This target asks for two things at once. The targeted surface is mostly nonpolar, with leucines, prolines and aromatic rings, so a binder must bury greasy side chains against it. Acidic groups and exposed backbone also sit among those residues, and polar side chains have to answer them. The target is the cell differentiation protein Rcd1 from Brassicaceae, and the binder is a 70-residue minibinder. Structures and outcomes alike are computed: a model's judgement of each predicted interface, not an experiment, decides how a design fares.

Target sequence: MIIKRVDDLHNTIPSTFDSTLQNLSTCITHYPETRNRFLKADMPTYFYPLMDINLTDKPLECLRLGALGVIAHMLKLPADTAVVRYLVNTSCLQHCTKAIEIGSTESKTIAVFIINKIMSTGEGLQYCCVLPDRFFFIDGLLKKLLVYLTAMGTPCPSLFNLLVGCYTNLSYKPRTRRGLRRYLPAMLFNGTFACLLAVRLKPSHYCF

Starting binder sequence: DTEKALKILFLFAGRNFDYEEIEKLRRELDKEKRDIVKKAAKMKAERGDKALKKIYEFLKKIDKEDEENN

Structure prediction before any mutation:
Amino acid sequence: MIIKRVDDLHNTIPSTFDSTLQNLSTCITHYPETRNRFLKADMPTYFYPLMDINLTDKPLECLRLGALGVIAHMLKLPADTAVVRYLVNTSCLQHCTKAIEIGSTESKTIAVFIINKIMSTGEGLQYCCVLPDRFFFIDGLLKKLLVYLTAMGTPCPSLFNLLVGCYTNLSYKPRTRRGLRRYLPAMLFNGTFACLLAVRLKPSHYCF
Amino acid sequence: DTEKALKILFLFAGRNFDYEEIEKLRRELDKEKRDIVKKAAKMKAERGDKALKKIYEFLKKIDKEDEENN
């Protein structure tokens, strides 16, 4: 879904920009040497200002979505710890915040995919959990998204499944598991998401 | 217009520091896109990129000149 949406950007951002992002996304997904050069040249940080866009009009939303897509494609293959290390060292999670707060459902979903992929690694999970302030910041973002899902009125299984994945990853750390039990949103257990919780969740089906 | 902002970012990424072309493209941008481009240079400058530090100072200078002339 995320790959398809990035590949479909040419319909929303006209000109050679869509072709350039599409070619870049293919290269950084499938060619590890190109991806490594991309990291060493510090190229991903050029996309952070686009992720930070504070406006919601469609041309700017498409730029945000394209930038999120580039970062997401760096994370598509699960074995590349160099990508996760780079993203935590450049504070990528802070740049996901704007997309979560005011972005489209698509931008929110890609931002959570990025967070989920980082959390799914040992180094990324450690980064999220080692400092209490960082854990509470991330937990706050996830709670905002649960509230967003309750307000939508229509199911969004991709975003919900990614959120469940994030809470699952956080629960692997004993200290955070204890904190999650005290502060886990009641709306996960009070029937609000009953329809979505009845759907079988498979990690292999969350691949974008 | 978004295309011109992106062209400036591609010039930065390609290490093509043609100040006249950057200024020409920047003149055609609205405030929001000018701020995006300047933020990109600022972030790279903060990460130790000396060329983008010079670009950032240049962009700050012409923004200040535009405010004084308006």

In the starting design, two binder helices do most of the work. On helix 1, L6 meets the target's F17 and L63, L9 meets L50, F10 meets F17 and T20, and F12 and A13 lie against Y46. On helix 3, I36 covers I53, while K39, K44 and R47 pair with the acids D52 and D42. Each design below changes the best design so far, and its substitutions are carried forward only if the prediction improves.

### Positions 3, 12 and 32

The substitutions are E to H at position 3, F to R at position 12 and E to I at position 32. In the binder, E3 only grazes the target's S15, F12 packs on Y46 and bonds to it through its backbone, and E32 lies on L55. Engineered into the starting design, the trio is predicted to loosen binding greatly, and no reliable placement on the target emerges. R12 puts a charge where a ring met Y46, which may contribute, but the three changes can't be separated.

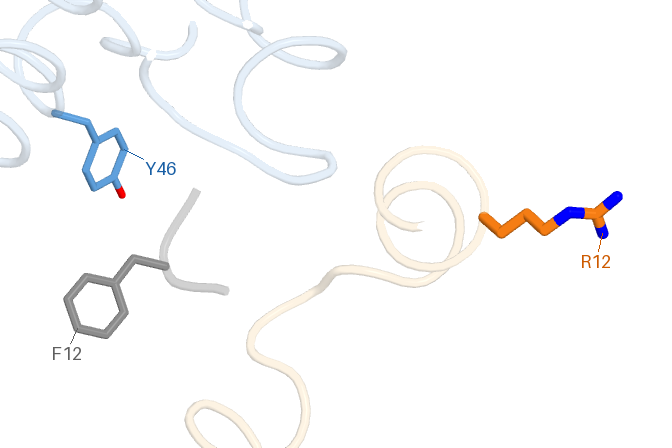
Binder F12R, old side chain gray and new one orange, laid onto the earlier pose beside the target's Y46 in blue. Each close-up shows one of several predicted models, with close polar atoms joined by dashes; the text counts only contacts that most of the models share.

### K to H at position 44

The binder's K44 forms a salt bridge with the target's D42, hydrogen-bonds to D42's backbone and to T45, and packs on Y46. The change to histidine seems to hurt badly, by prediction. The binder settles in a different pose, with H44 against I53 and L60. Perhaps this version of the binder leans on the lysine's charge to hold its place.

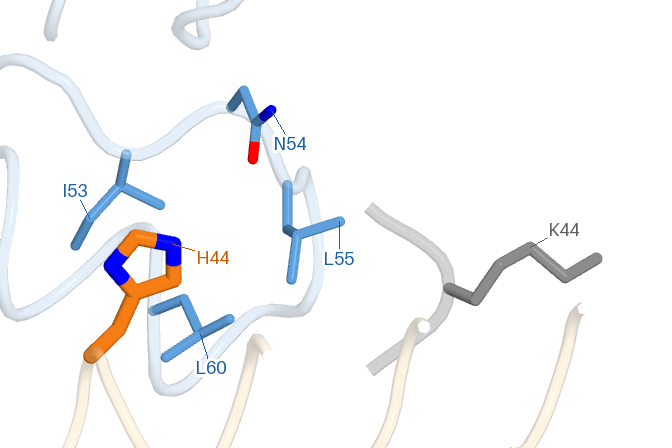
Binder K44H in its new pose, with the old binder laid over it, near the target's I53, N54, L55 and L60.

### L to M at position 6

The binder's L6 packs on the target's F17 and L63. With methionine in place, the binder is predicted to underperform the best design so far by a wide margin, and its pose is no longer dependable. Methionine is also nonpolar and of similar size, so the contacts don't explain so large a loss.

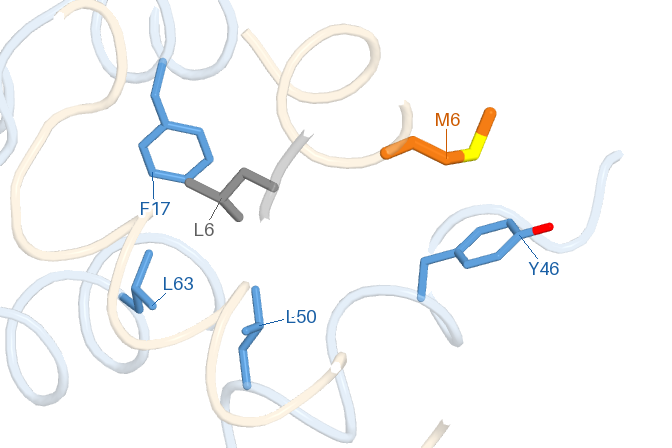
Binder L6M laid onto the earlier pose, with the target's F17, Y46, L50 and L63.

### Positions 3, 12 and 39

This design combines E to S at position 3, F to W at position 12 and K to Y at position 39. E3 and F12 have the contacts already described; K39 packs on the target's P49 and pairs with D52. Engineered into the best design so far, the trio is predicted to tighten binding, and all three are carried forward. W12 keeps both the packing and the backbone bond to Y46, S3 touches nothing steadily, and Y39 packs on P49 and D52 while hydrogen-bonding to D52. F10 gains L24, M43 and F47, although R47 loses D42. Tyrosine plausibly suits a spot that offers both a proline and an acid, but the credit is shared.

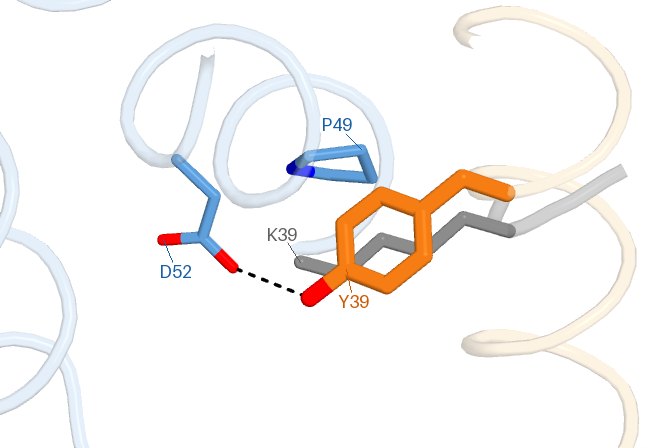
Binder K39Y beside the target's P49 and D52.

### Positions 13, 36 and 44

The substitutions are A to F at position 13, I to Q at position 36 and K to H at position 44. A13 packs on the target's M43 and Y46, I36 on I53, and K44 still pairs with D42 and bonds to T45. The combination seems to hurt severely in the model, which finds no trustworthy pose. Q36 would set a polar group against I53, one possible cost among three untangled changes.

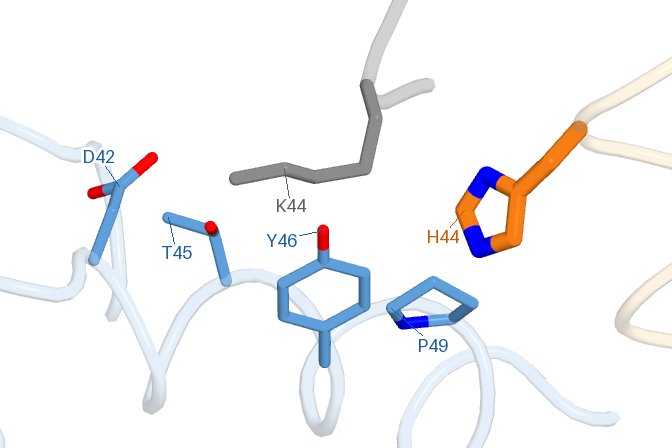
Binder K44H laid onto the earlier pose, with the target's D42, T45, Y46 and P49.

### Positions 33, 40 and 44

Here K becomes A at position 33, A becomes T at position 40, and K becomes H at position 44. K33 packs on the target's L60, A40 on P49, and K44 on T45 and Y46, with its D42 salt bridge. With all three in place, the binder is predicted to fall far behind the best design so far. A33 makes no steady contact, T40 adds Y46 to P49, and H44's side chain bonds to T45's backbone. L9 also loses L50, and that missing nonpolar contact may matter, though its cause is unclear.

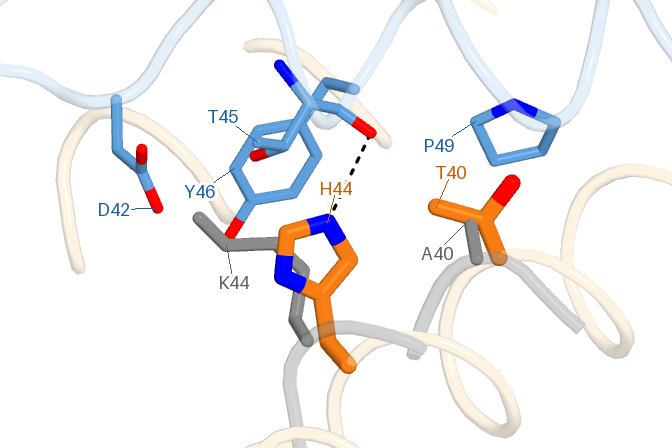
Binder K44H and A40T near the target's D42, T45, Y46 and P49.

### Y to S at position 39

The binder's Y39 packs on the target's P49 and D52 and hydrogen-bonds to D52. Engineered into the best design so far, serine is predicted to loosen binding greatly. S39 only brushes P49 and loses D52 altogether. K44 and R47 regain contacts with D42, but these don't make up the difference. Serine is probably too small to do the tyrosine's job.

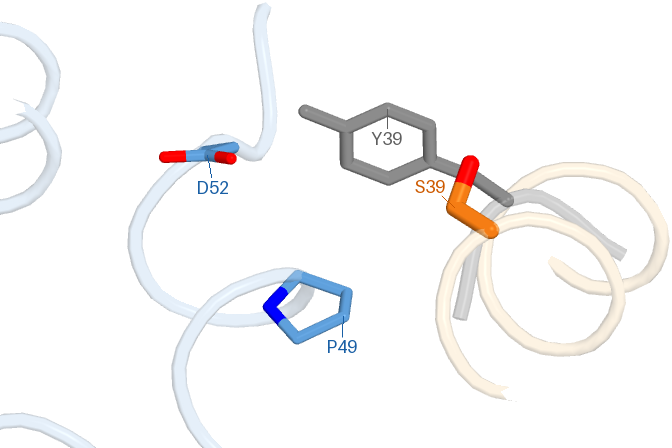
Binder Y39S beside the target's P49 and D52.

### Y to K at position 39

This substitution restores the starting residue at position 39 while S3 and W12 stay. It gives up the same tyrosine contacts with the target's P49 and D52. The change seems to hurt badly, by prediction, and the pose becomes unreliable. Lysine could still pair with D52, so charge alone apparently doesn't replace an aromatic ring that can also hydrogen-bond.

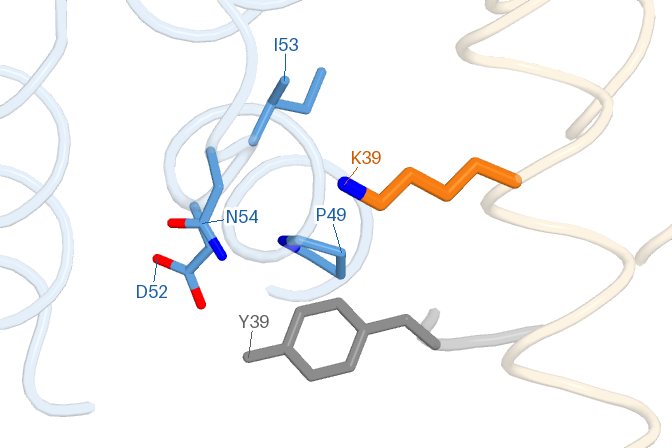
Binder Y39K laid onto the earlier pose, with the target's P49, D52, I53 and N54.

### K to H at position 44, with W12 and Y39 present

The binder's K44 pairs with the target's D42, bonds to T45 and packs on T45 and Y46. With histidine in place, the binder is predicted to outperform the best design so far, and H44 is carried forward. It gives up D42 but keeps its packing, and its side chain bonds to T45's backbone. L52 gains Y46, while L6 loses L63. The same substitution fails in the starting design, so its value depends on the surrounding changes; perhaps the binder no longer needs the lysine's charge. This also shifts suspicion for the earlier trio with A33 and T40 onto those two, singly or together.

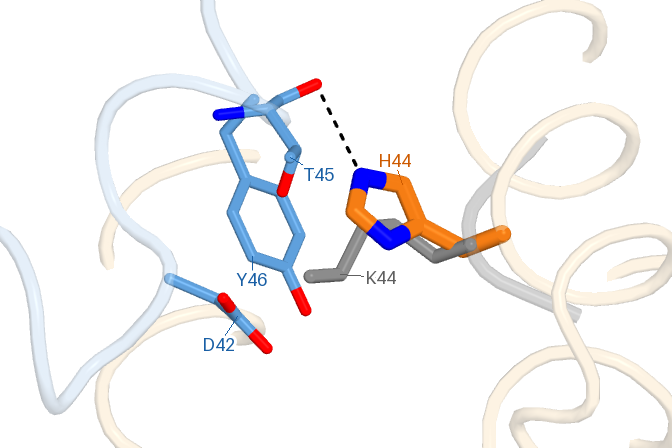
Binder K44H near the target's D42, T45 and Y46.

### Positions 6, 9 and 32

The substitutions are L to F at position 6, L to A at position 9 and E to I at position 32. L6 packs on the target's F17, L9 on L50, and E32 on L55 and L60, close to the like-charged D57. Engineered into the best design so far, they are predicted to loosen binding greatly, with no dependable pose. Alanine is probably too short to cover L50 as leucine does, and removing the charge at position 32 doesn't rescue the group.

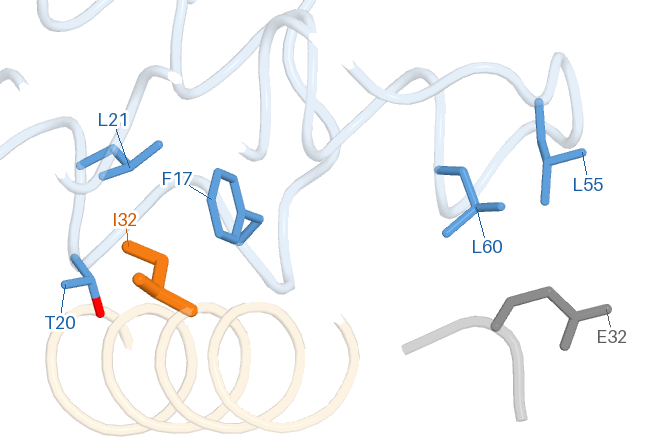
Binder E32I laid onto the earlier pose, with the target's F17, T20, L21, L55 and L60.

### Positions 6, 13 and 32

This time L becomes M at position 6, A becomes H at position 13 and E becomes D at position 32. The old residues touch F17 (L6), M43 and Y46 (A13), and L55 and L60 (E32) on the target. The set seems to hurt severely in the model. M6 shifts to F47 and L50, H13's side chain adds a bond to A41's backbone, and D32 keeps its predecessor's contacts, including the like charge near D57. L9 loses L50, so one new hydrogen bond may not repay the disturbed nonpolar packing.

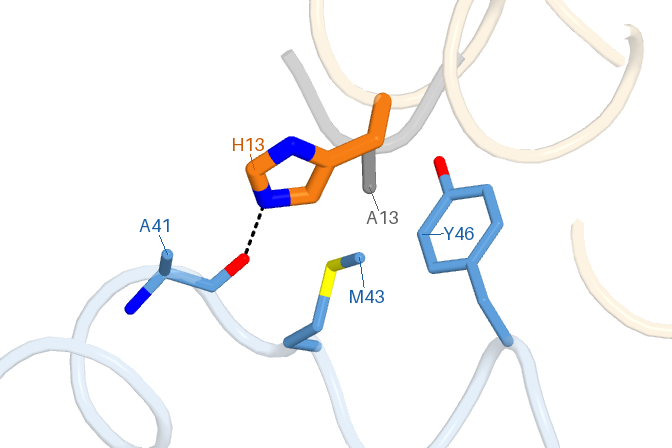
Binder A13H beside the target's A41, M43 and Y46.

### Positions 2, 44 and 47

The substitutions are T to I at position 2, H to Y at position 44 and R to D at position 47. T2 packs on the target's L63, H44 on T45 and Y46, and R47's side chain bonds to T90's backbone and to H95. With the trio in place, the binder is predicted to underperform by a wide margin, and no pose can be trusted. Aspartate is shorter than arginine and opposite in charge, so it would probably struggle to replace those bonds.

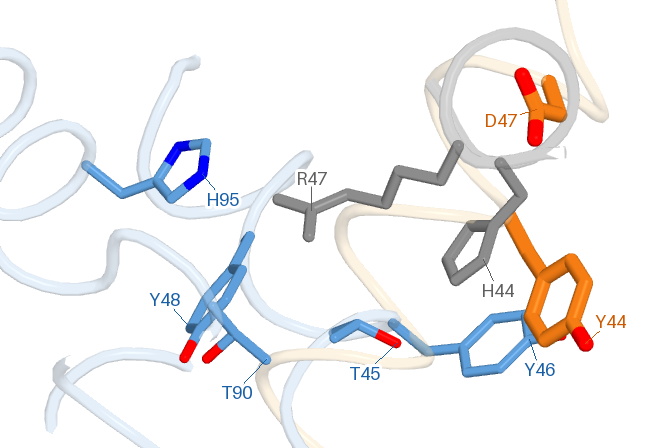
Binder H44Y and R47D laid onto the earlier pose, with the target's T45, Y46, Y48, T90 and H95.

### Positions 10, 15 and 47

Here F becomes A at position 10, R becomes E at position 15 and R becomes N at position 47. F10 packs on the target's M43 and F47, R15 grazes Y46, and R47 bonds to T90 and H95. Engineered into the best design so far, the set is predicted to loosen binding greatly, leaving the pose uncertain. Alanine removes the ring that covers M43 and F47, a likely but unproven part of the loss.

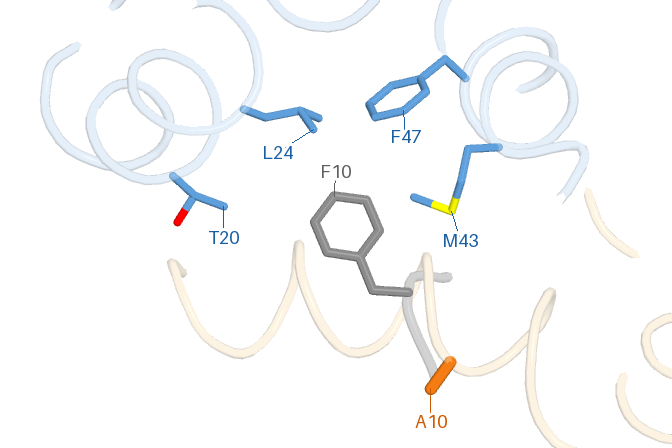
Binder F10A laid onto the earlier pose, with the target's T20, L24, M43 and F47.

### Positions 2, 43 and 47

The substitutions are T to I at position 2, M to L at position 43 and R to E at position 47. T2 packs on the target's L63, the binder's M43 on Y48, P49 and H95, and R47 bonds to T90 and H95. The combination seems to hurt badly, by prediction, and again gives no reliable pose. Glutamate is longer than aspartate but still reverses arginine's charge, which may be the common difficulty.

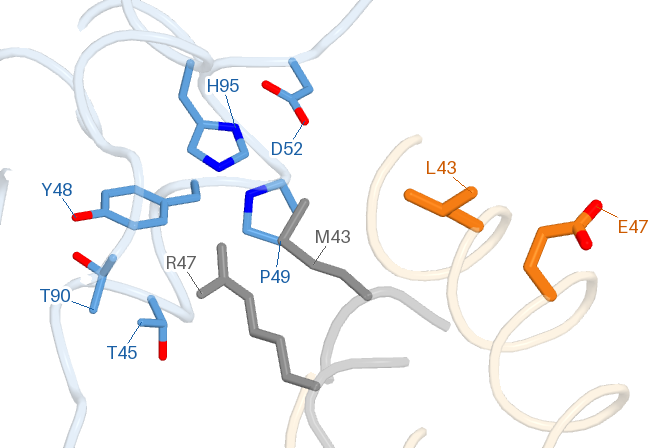
Binder M43L and R47E laid onto the earlier pose, with the target's T45, Y48, P49, D52, T90 and H95.

### Positions 5, 26 and 33

This design takes A to L at position 5, R to Y at position 26 and K to L at position 33. A5 and R26 make no steady contact with the target, and K33 only skims P59 and L60. With all three in place, the binder is predicted to outperform the best design so far, and they are carried forward. L5 now packs on L63, Y26 still touches nothing steadily, and L33 skims L60. The added nonpolar contact at L63 is the clearest gain, though the trio can't be divided.

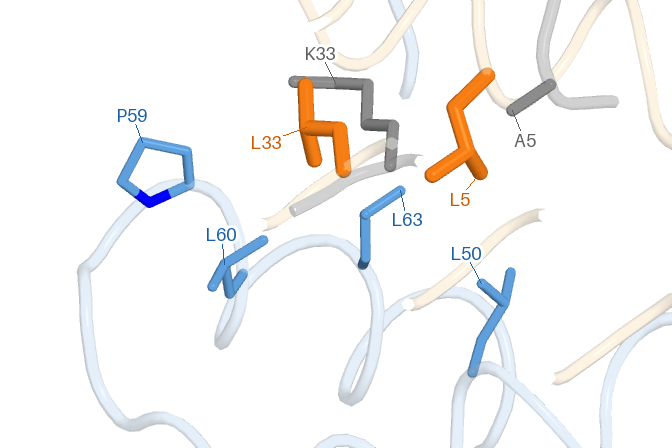
Binder K33L and A5L near the target's L50, P59, L60 and L63.

### Positions 9, 32 and 52

The substitutions are L to F at position 9, E to Y at position 32 and L to V at position 52. L9 packs on the target's L50, E32 on L55 near D57, and L52 on Y46. Engineered into the best design so far, they are predicted to loosen binding plainly, though less drastically than many earlier changes. F9 adds Y46, and Y32 adds L60 while shedding the like charge. But the shorter V52 hardly reaches Y46, F10 loses F47 and R15 loses its bond to Y46, losses that may outweigh the gains.

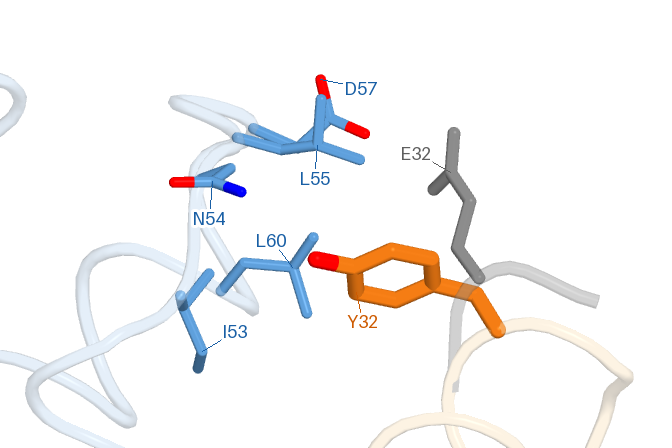
Binder E32Y near the target's I53, N54, L55, D57 and L60.

### Positions 2, 6 and 13

Here T becomes I at position 2, L becomes F at position 6 and A becomes S at position 13. T2 packs on the target's P59 and L63, L6 on F17 and L63, and A13 on M43 and Y46. The set seems to hurt severely in the model, because the binder moves to another surface. I2 meets R177, R181 and L184, F6 sits among Y167, L184 and L188, and S13 bonds to N161. The larger nonpolar side chains may simply find a home elsewhere.

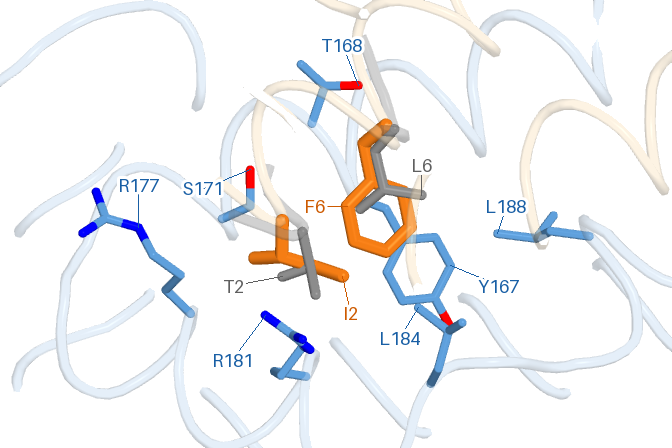
Binder L6F and T2I in the new pose, with the old binder laid over it, near the target's Y167, T168, S171, R177, R181, L184 and L188.

### Positions 10, 14 and 47

The substitutions are F to R at position 10, G to T at position 14 and R to G at position 47. F10 packs on the target's M43 and F47, G14 grazes I3 and H10, and R47 bonds to T90 and H95. With them in place, the binder is predicted to fall far short of the best design so far. R10's side chain bonds to H10's backbone and T14 packs on H10, but G47 makes no steady contact. A charged group is probably a poor stand-in for the ring at position 10.

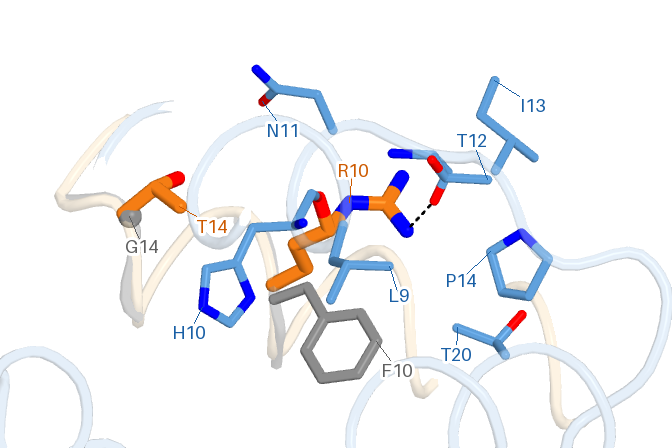
Binder F10R and G14T near the target's L9, H10, N11, T12, I13, P14 and T20.

### The best design overall

The best design overall is the one that adds L5, Y26 and L33 to S3, W12, Y39 and H44. It is predicted to be far better than the starting design, with a confidently modelled interface.

Final binder sequence: DTSKLLKILFLWAGRNFDYEEIEKLYRELDKELRDIVKYAAKMHAERGDKALKKIYEFLKKIDKEDEENN

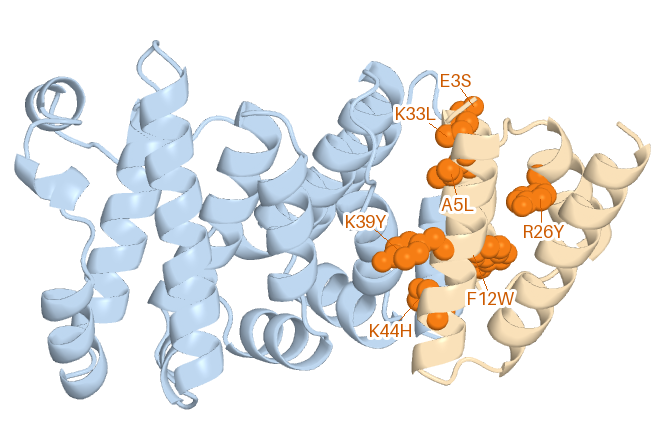
The whole final complex, target pale blue and binder pale orange, with the side chains that differ from the start as orange spheres.

### What this target wants from a binder

The predictions favor a nonpolar face on helix 1. Leucines at positions 5, 6 and 9 cover the target's F17, L50 and L63, and aromatic rings at 10 and 12 cover M43, F47 and Y46. Position 6 is strict: methionine alone fails in the starting design. Small or charged replacements at 10, and a charge at 12, appear only in losing groups.

On helix 3, position 39 gives the firmest lesson. It wants tyrosine, which serves both P49 and D52, and neither serine nor lysine replaces it. Histidine suits position 44, but only once other changes are in place. R47 reaches T90 and H95, and every design that replaces it loses, always alongside other changes, so keeping it is the cautious choice.

Some questions stay open. E32 sits near the like-charged D57, yet isoleucine, aspartate and tyrosine there all appear in losing groups, so the apparent flaw isn't a proven opening. Isoleucine at position 2 is similarly unproven. Above all, the predictions advise against trading established nonpolar contacts for a new hydrogen bond, and against assuming that a substitution will behave the same way in a different background.